# Binding a Strand Surface: A Minibinder for a YceI Family Protein

The target is a YceI family protein from Flavobacteriaceae, possibly one domain of the full protein. Proteins of this family typically fold into a lipocalin-like β-barrel. The binder is a 64-residue helical minibinder, altered round by round. Structures and outcomes here are all computed predictions; nothing has been measured in an assay.

Target sequence: MGKSRISGMKKYFVFILIFWSCQLFAQQTFRTEMGEIQFDASTPLEDIYAINEKVNLILRDDGEIAVLLLVKEFDFKRKLMQEHFNENYVESDKYPKAYFTGKIDSFSLDKLTAESHSFILRGELTLHGVTRPVVTEVSISREEDTLNLRTEFIAKTEDYKIKVPKILFMKVGKEVQVSVSAQLNQT

Starting binder sequence: QESDEDYSEEEKEAYKEYMGSSRFAKAVAKAAEAADDGENAQKVFQKYMEKYFKEKDEEEEEEQ

Computed backbone of the complex, before any changes:
Amino acid sequence: MGKSRISGMKKYFVFILIFWSCQLFAQQTFRTEMGEIQFDASTPLEDIYAINEKVNLILRDDGEIAVLLLVKEFDFKRKLMQEHFNENYVESDKYPKAYFTGKIDSFSLDKLTAESHSFILRGELTLHGVTRPVVTEVSISREEDTLNLRTEFIAKTEDYKIKVPKILFMKVGKEVQVSVSAQLNQT
Amino acid sequence: QESDEDYSEEEKEAYKEYMGSSRFAKAVAKAAEAADDGENAQKVFQKYMEKYFKEKDEEEEEEQ
């Protein structure tokens, strides 16, 4: 009877060690399906602004970041401008998705507090079927199991082969201010 | 060398080097291609990325 009880204790020790090993090497992922991207292509002649609130964003604890959005989910105040954006500029029927792949330099969850901390994000954005590098500063703060991420960068329409008709040149900016804001939850 | 593509020669080389050296970039591109252009796009993207991360985590555990 002592042998079976001692054997039972060894089985519990093995389970404990396995659990502790798994916890030591667990990876952490933070994600959202409701990330926000705003862009501003305004000129002195016309206010052109859009927002997409259905941005899929994934961040891993090693700093890998992936983003997906549907360009048709960009909302404009003016319906005609939204139609032109989708039909003539980004051609959303032909190129319905934009996505980003990147990595945050020297990212560590241990550095994060409730105050913002700045990092360099390096990656590539695919938009309108065209892929270009992006380097931007990203600000991240942490509250419990939630990360708040913000970044801003300039996208040039010509870099993505997005043609702005010459007649509209003075009304539609060729350099678009992009602002990203996301609240990521640990999964 | 420039071709029918609109990229400069430097951009082509930077892009090829990044894609060739990044397993993650290939996984994201695959996930984005698999995602449809409708309501399920986000869920499909997430599912493909979860599969990639699971495979990556298992490989790291085996290297321990």
């Amino acid at each position: 009877m002592g042998k079976s009880r001692i054997s039972g204790m060894k089985k519990y020790f093995v389970f404990i060690l396995i659990f502790w090993s798994c916890q030591l090497f667990a990876q952490q992922t933070f994600r959202t399906e409701m990330g926000e991207i705003q862009f501003d292509a305004s000129t002195p002649l016309e206010d052109i602004y859009a927002i997409n609130e259905k941005v899929n964003l994934i961040l891993r604890d090693d700093g890998e970041i992936a983003v997906l959005l549907l360009v048709k989910e960009f909302d404009f105040k003016r319906k005609l401008m939204q139609e032109h954006f989708n039909e003539n500029y980004v051609e959303s029927d032909k190129y319905p998705k934009a996505y980003f792949t990147g990595k945050i330099d020297s990212f560590s969850l241990d550095k994060l507090t409730a105050e913002s901390h700045s990092f360099i994000l390096r990656g590539e954005l695919t938009l309108h079927g065209v892929t270009r590098p992006v380097v931007t500063e990203v600000s991240i703060s942490r509250e419990e199991d939630t990360l708040n991420l913000r970044t801003e960068f300039i996208a040039k329409t010509e870099d993505y082969k997005i043609k702005v008709p010459k007649i509209l040149f003075m009304k539609v900016g060729k350099e678009v201010q992009v602002s990203v804001s996301a609240q990521l939850n640990q999964t | 060398q420039e071709s029918d593509e609109d990229y400069s020669e430097e951009e082509k080389e930077a892009y090829k080097e990044y894609m060739g050296s990044s397993r993650f970039a290939k996984a994201v591109a695959k996930a984005a291609e698999a995602a449809d252009d409708g309501e399920n796009a986000q869920k499909v993207f997430q599912k493909y990325m979860e599969k990639y991360f699971k495979e990556k985590d298992e490989e790291e555990e085996e290297e321990q």

The binder lies mostly on the target's strands. One stretch of the site is apolar, with target residues I58, A66, V67, L68 and L70. Around it lie charges of both signs: R31, R60, K97 and R132 are basic, while E33, D62, E64 and E124 are acidic. In the starting model, helix 4 of the binder covers the apolar stretch with F45, M49 and F53, and pairs its charged side chains with the target's. Helix 3 places F24, V28 and A32 along neighboring strands, and helix 2 sits near E124.

Each round introduces one or more mutations into the template, the best design so far. A mutation is carried forward only if its variant is predicted to beat that template.

## Round 1: D37P/K47N

Introducing D37P/K47N into the binder is predicted to raise its affinity for the target. The variant becomes the template, so both mutations are carried forward. D37 sits in the loop before helix 4, against the target's P96, and P37 keeps that contact. Position 47, on helix 4, has no steady partner before or after. The contacts therefore don't explain the gain; a stiffer loop from proline is one possibility, but the two mutations are not separated.

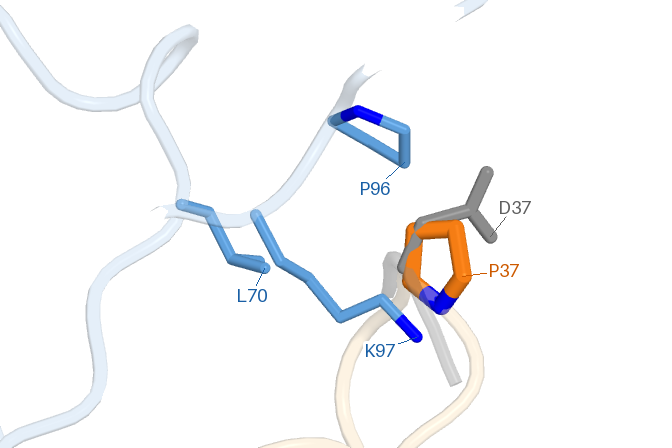
D37P in the binder loop, with the old side chain in gray, the new one in orange and target residues L70, P96 and K97 in blue. Each close-up shows one of several predicted models, with close polar atoms joined by dashes; the text counts only contacts that most of the models share.

## Round 2: E11L/F24K

Here is the call for E11L/F24K: binding is predicted to be sharply down. The template stays. E11, on helix 2, touches nothing steadily. F24, on helix 3, lies against the target's E64, I65, A66 and T101. The variant has no reliably modelled position, so its new contacts can't be read. A likely factor is that lysine gives up the aromatic surface that F24 offers this pocket, though E11L is a passenger whose share is unknown.

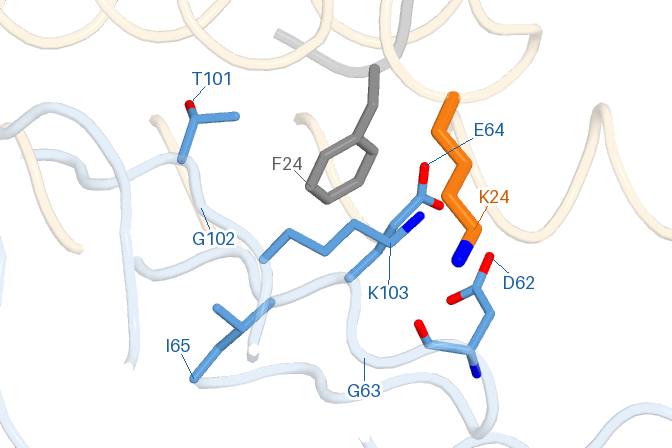
F24K, laid onto the earlier design's pose, near target residues E64, I65 and T101.

## Round 3: G38N/F53I

With G38N/F53I in place, the target is predicted to be engaged much worse than by the template, which is retained. G38, in the loop, only grazes the target's L70, and N38 loses even that. F53, on helix 4, covers the target's I58 and R60; I53 keeps R60 but loses I58. Isoleucine is apolar but smaller and not aromatic, which may leave this patch poorly covered. The binder's K56 also comes close to R60, a like charge.

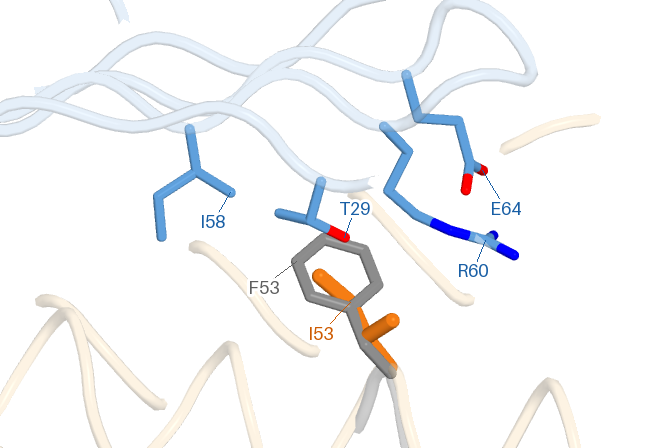
F53I on helix 4, beside target residues I58, R60 and E64.

## Round 4: F45H

The complex between the target and the F45H variant is predicted to bind far less tightly than the template's, so the mutation is dropped. F45 sits mid-helix 4, over the target's N56, I58, A66, V67 and L68, the heart of the apolar stretch. No dependable pose emerges for H45. With only one mutation, the loss belongs to this position: histidine is more polar than phenylalanine, and probably a poorer match for so greasy a surface.

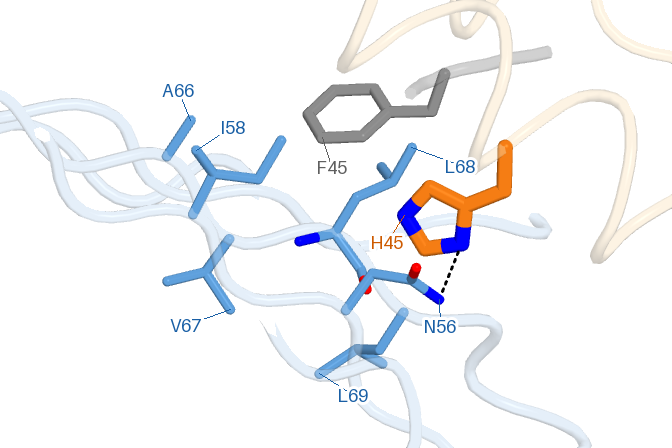
F45H over target residues I58, A66, V67 and L68.

## Round 5: Y18F/F53W

Introducing Y18F/F53W into the binder is predicted to leave its affinity for the target about the same, and the template is unchanged. Y18, on helix 2, contacts the target's T101 and G102 and hydrogen-bonds to their backbone; F18 has no steady contact. W53 keeps the contacts of F53 with I58 and R60, and adds a hydrogen bond to E64. Tryptophan preserves a large aromatic surface here, which may offset the loss at position 18, but the pair can't be untangled.

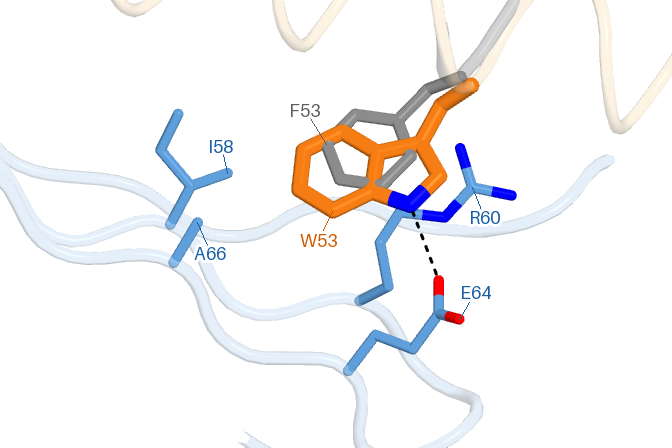
F53W on helix 4, with target residues I58, R60 and E64.

## Round 6: F53Q

Here is the call for F53Q: binding is predicted to be down by a wide margin. The template keeps F53. This is the same helix 4 position, facing the target's I58 and R60, now tested alone. The model can't settle on a pose for Q53. Glutamine is polar and lacks an aromatic ring, so it probably can't replace the cover that phenylalanine gives I58.

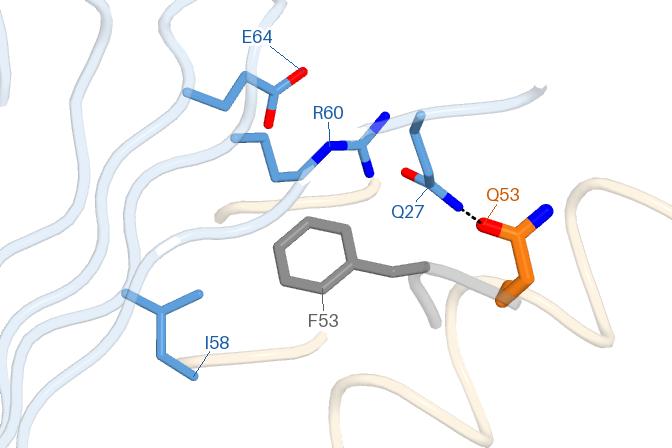
F53Q near target residues I58, R60 and E64.

## Round 7: E2S/A41D/Q46M/E50Q

With E2S/A41D/Q46M/E50Q in place, the target is predicted to be engaged worse than by the template, which stays as it is. Position 2 makes no steady contact either way. On helix 4, A41 leaves the target's L70 when it becomes aspartate. M46 keeps the contacts of Q46 with R31, E33 and N56 and adds I58, but loses the hydrogen bond to N56. Q50 loses the salt bridge that E50 makes with R31. Neutralizing that acid beside an arginine plausibly hurts, though four mutations share the result.

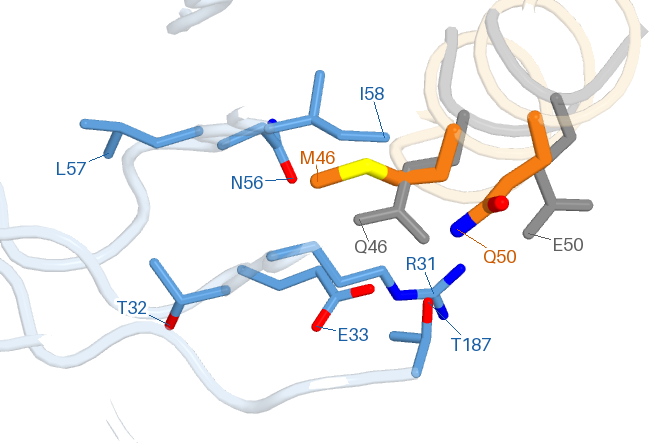
Q46M and E50Q on helix 4, around target residues R31, E33, N56 and I58.

## Round 8: E2R/A32K/A41I/E60R

The complex between the target and the E2R/A32K/A41I/E60R variant is predicted to bind much less tightly than the template's, and none of the four is kept. A32, on helix 3, rests on the target's Y99, and its backbone hydrogen-bonds to K97. A41 sits against L70, E60 grazes Q27, and E2 is free of the target. The variant's pose is unreliable. Lysine at position 32 puts bulk and positive charge near K97, a plausible source of trouble, but one the bundle doesn't isolate.

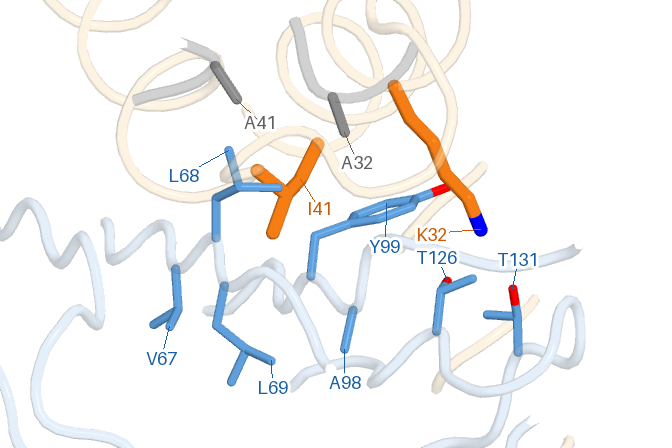
A32K and A41I, laid onto the earlier design's pose, near target residues L68, L69 and Y99.

## Round 9: Y7D/A25Y

Introducing Y7D/A25Y into the binder is predicted to lower its affinity for the target severely; the template holds. Y7, in the loop near the start of the chain, lies on the target's P133, and D7 loses that contact. On helix 3, A25 merely brushes T101, whereas Y25 reaches both T101 and E124. The added contact evidently doesn't rescue the variant. Losing an aromatic ring from P133 may contribute, but the mutations come together.

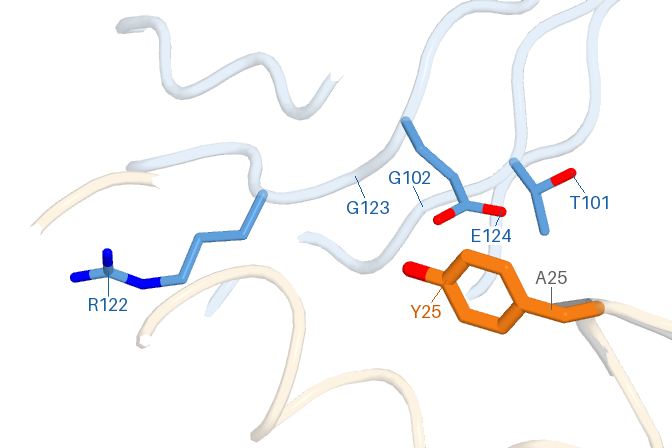
A25Y on helix 3, beside target residues T101 and E124.

## Round 10: M19N/G38V/F45W/D57F

Here is the call for M19N/G38V/F45W/D57F: binding is predicted to be heavily down. The template remains. M19, on helix 2, covers the target's E124; G38 barely meets L70; F45 lies on the apolar stretch; and D57, on helix 4, rests on Q27 and pairs with R60. The variant yields no trustworthy pose. Replacing D57 with phenylalanine removes the charge that complements R60, a probable cost, but nothing here shows how much each mutation matters.

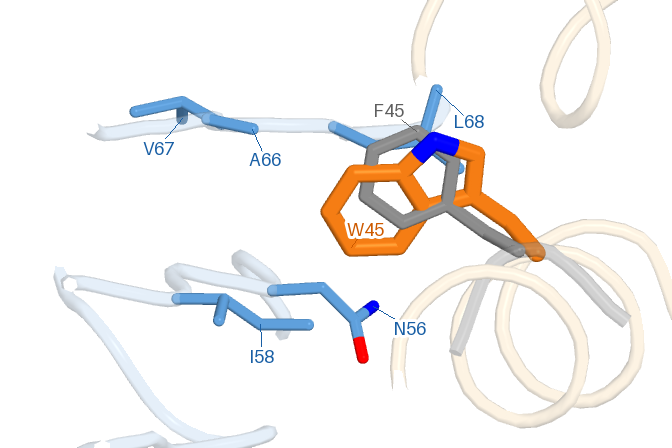
F45W over target residues N56, I58, V67 and L68.

## Round 11: D36E/D57E

With D36E/D57E in place, the target is predicted to be engaged far worse than by the template, so both are left out. Position 36, in the loop, has no steady contact before or after. E57 stays on the target's Q27 and hydrogen-bonds to its backbone, but loses the salt bridge from D57 to R60. The binder's E60 now pairs with R60 instead, while K56 comes close to it. The longer acid may suit this spot less well, yet these exchanges don't fully explain so large a drop.

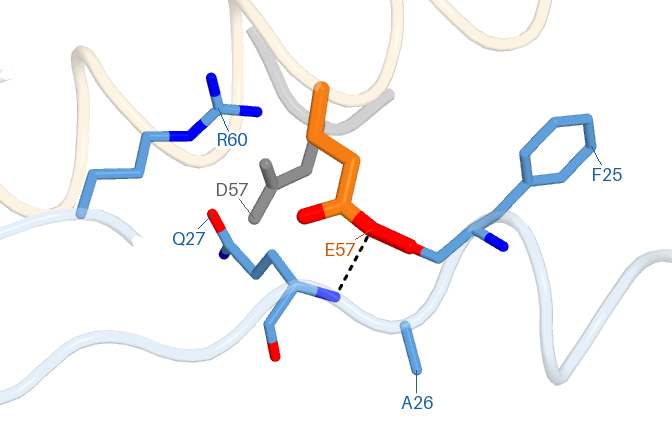
D57E on helix 4, with target residues Q27 and R60.

## Round 12: K56R

The complex between the target and the K56R variant is predicted to bind more tightly than the template's. R56 joins the template. On helix 4, K56 forms salt bridges with the target's D62 and E64, and R56 keeps both, although it comes close to the like-charged R60. The mutation stands alone, so the gain is its own. Arginine's broader charged group may serve two acids better than lysine's, enough to outweigh the nearby R60.

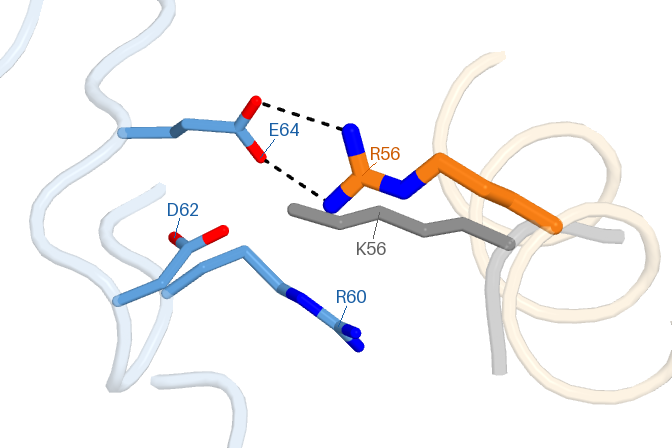
K56R between target residues R60, D62 and E64.

## Round 13: G20R/V28T

Introducing G20R/V28T into the binder is predicted to keep its affinity for the target about level, and neither mutation is adopted. G20, at helix 2, makes no steady contact; R20 forms salt bridges with the target's D62 and E64 but nears K103. On helix 3, T28 keeps the contacts of V28 with A66 and T101, while the binder's F24 loses T101. The new salt bridges may be offset by the crowding of like charges and the lost contact.

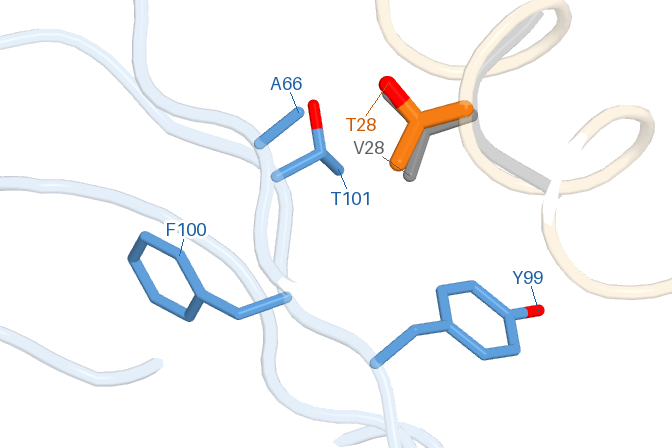
V28T on helix 3, near target residues A66, Y99 and T101.

## Round 14: E61A

Here is the call for E61A: binding is predicted to be essentially flat. The template keeps E61. Near the end of helix 4, E61 only skims the target's Q27, and A61 has no steady contact. Elsewhere, the binder's Q46 gains a hydrogen bond to the backbone of T32 and loses its contact with I58. Since E61 does so little at the interface, its removal probably costs little.

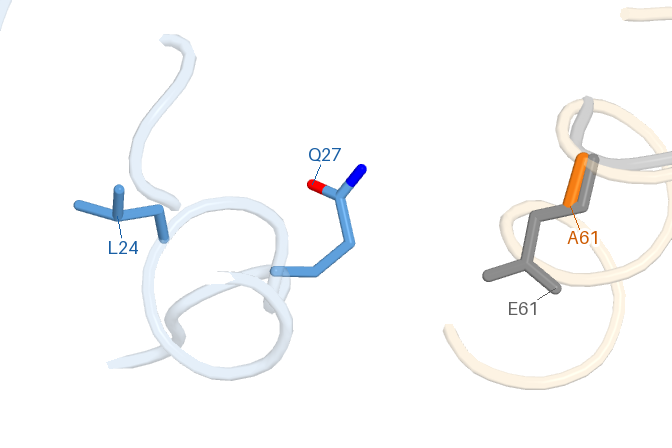
E61A near target residues L24 and Q27.

## Round 15: A25T/A29E/A35W/E61Q

With A25T/A29E/A35W/E61Q in place, the target is predicted to be engaged much worse than by the template, which carries on. T25 gains contact and a hydrogen bond with the target's T101. E29 only grazes Y99, where A29 sits firmly. In the loop, W35 spreads over L68, L69 and L70 while its backbone keeps the hydrogen bond to K97, and Q61 touches nothing steadily. The whole binder shifts, pulling A41 off L70 and P37 off P96. Tryptophan's bulk may drive the shift, but the bundle leaves that open.

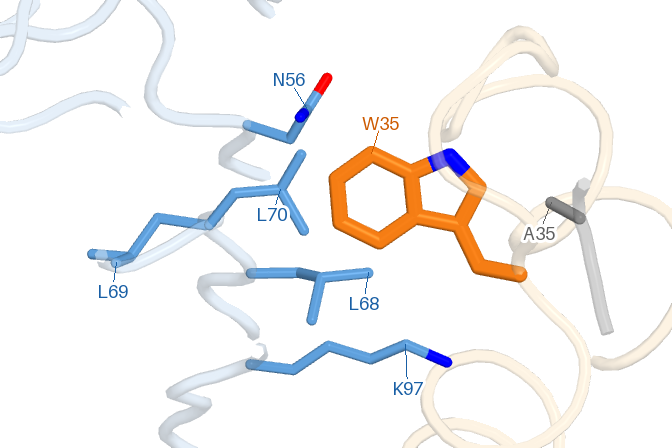
A35W, with the old binder laid onto the new pose, near target residues L68, L69, L70 and K97.

## Round 16: F24Y/Q42M

The complex between the target and the F24Y/Q42M variant is predicted to bind far less tightly than the template's, and both mutations are set aside. Y24 keeps the target's E64 and T101 and hydrogen-bonds to the backbone of I65, but loses contact with A66. At the start of helix 4, Q42 touches E33 and N56, with hydrogen bonds to N56 and to the backbone of E33 and K54. M42 trades much of this for contact with L68 and L69. Around it, A41 leaves L70 and F45 leaves N56, disturbances that may matter more than the polar bonds themselves.

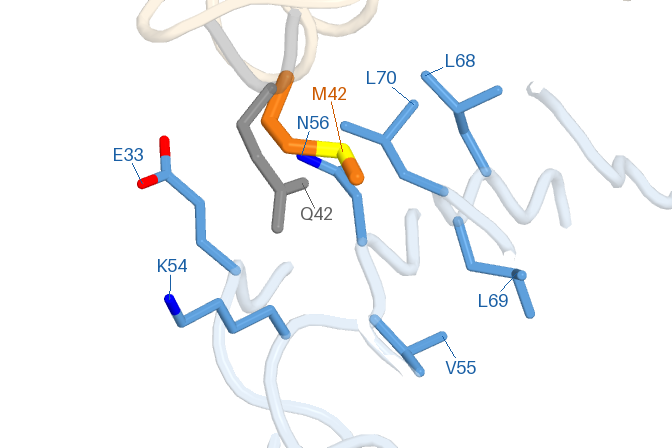
Q42M on helix 4, among target residues E33, N56, L68 and L69.

## Round 17: Q42Y/M49A/E50Q/F53M

Introducing Q42Y/M49A/E50Q/F53M into the binder is predicted to lower its affinity for the target drastically. The template is untouched. All four positions lie on helix 4: Q42 by E33 and N56, M49 on I58, E50 just reaching R31, and F53 on I58 and R60. No credible pose is available for the variant. Cutting M49 to alanine and F53 to a nonaromatic side chain probably thins the cover over I58, though their shares can't be separated.

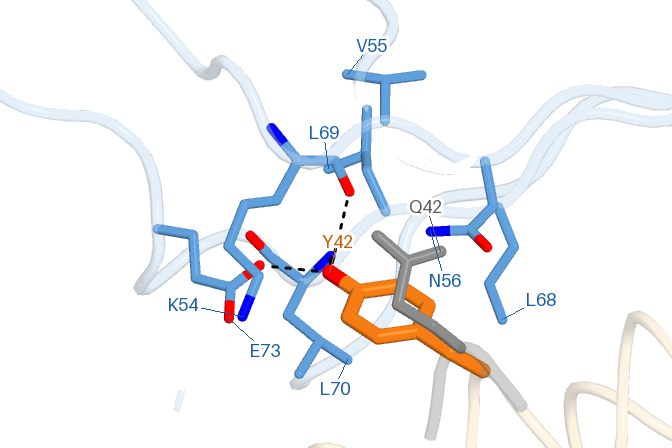
Q42Y on helix 4, near target residues K54, N56, L68 and L69.

## Round 18: Q1M/Q42G/K43E/Q46L

Here is the call for Q1M/Q42G/K43E/Q46L: binding is predicted to be up, and all four mutations enter the template. Position 1 is free of the target, and position 43 only brushes E33 in either form. G42 gives up the hydrogen bonds of Q42 and barely meets E33 and N56. L46 loses hydrogen bonds to R31 and N56 but stays against both, and against I58, while adding E33. Elsewhere, the binder's Y7 gains contact and a hydrogen bond with R122, while F24 loses A66 and F45 loses N56. Leucine's apolar side chain may suit I58, but the gain belongs to the group.

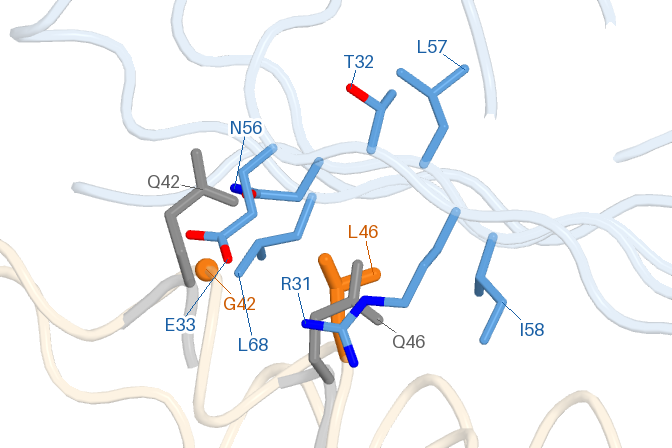
Q46L and Q42G on helix 4, around target residues R31, E33, N56 and I58.

## The final design

The Round 18 variant is the best overall, and is predicted to bind far better than the starting design. It carries D37P, K47N, K56R, Q1M, Q42G, K43E and Q46L.

Final binder sequence: MESDEDYSEEEKEAYKEYMGSSRFAKAVAKAAEAADPGENAGEVFLNYMEKYFKERDEEEEEEQ

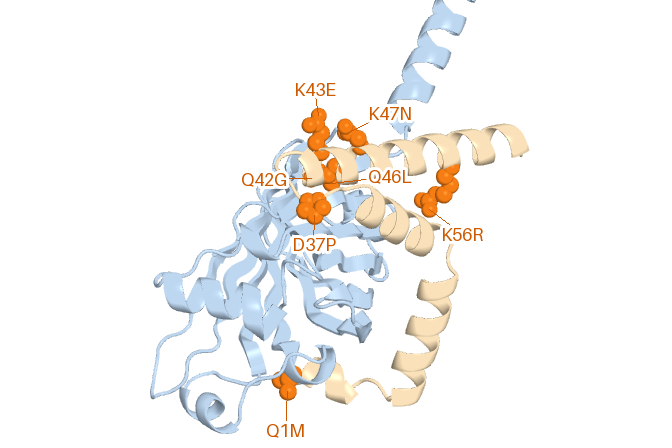
The whole final complex, with the target in pale blue, the binder in pale orange and side chains that differ from the start as orange spheres.

## What this target wants from a binder

The predictions favor a helix 4 that is apolar in the middle and charged at its edges. Position 53 has the clearest preference: phenylalanine serves well over the target's I58 and R60, tryptophan holds level in a pair, and glutamine alone fails badly. Isoleucine and methionine also fail, though in company. Position 45 favors phenylalanine over A66, V67 and L68; histidine alone is heavily penalized, and tryptophan appears only in a poor bundle. M49 adds cover on I58, and leucine at 46 is compatible with the same surface.

Charge should answer charge. Arginine at 56, facing D62 and E64, is the one gain traced to a single mutation. Keeping E50 opposite R31 and D57 opposite R60 looks prudent, since every variant that changes them is predicted to be worse, though always alongside other mutations.

On helix 3, phenylalanine at 24 is the safest choice near E64, I65 and T101, and small alanines at 29 and 32 suit the surface by Y99. Bulk or charge there, or tryptophan at 35, occurs only in losing combinations. The hydrogen bonds of Q42 look dispensable, since glycine sits there in the best design, while methionine and tyrosine appear only in failures. Above all, the predictions caution against polar replacements under the aromatic side chains of helix 4, and against counting a new contact as a gain when the rest of the interface may move.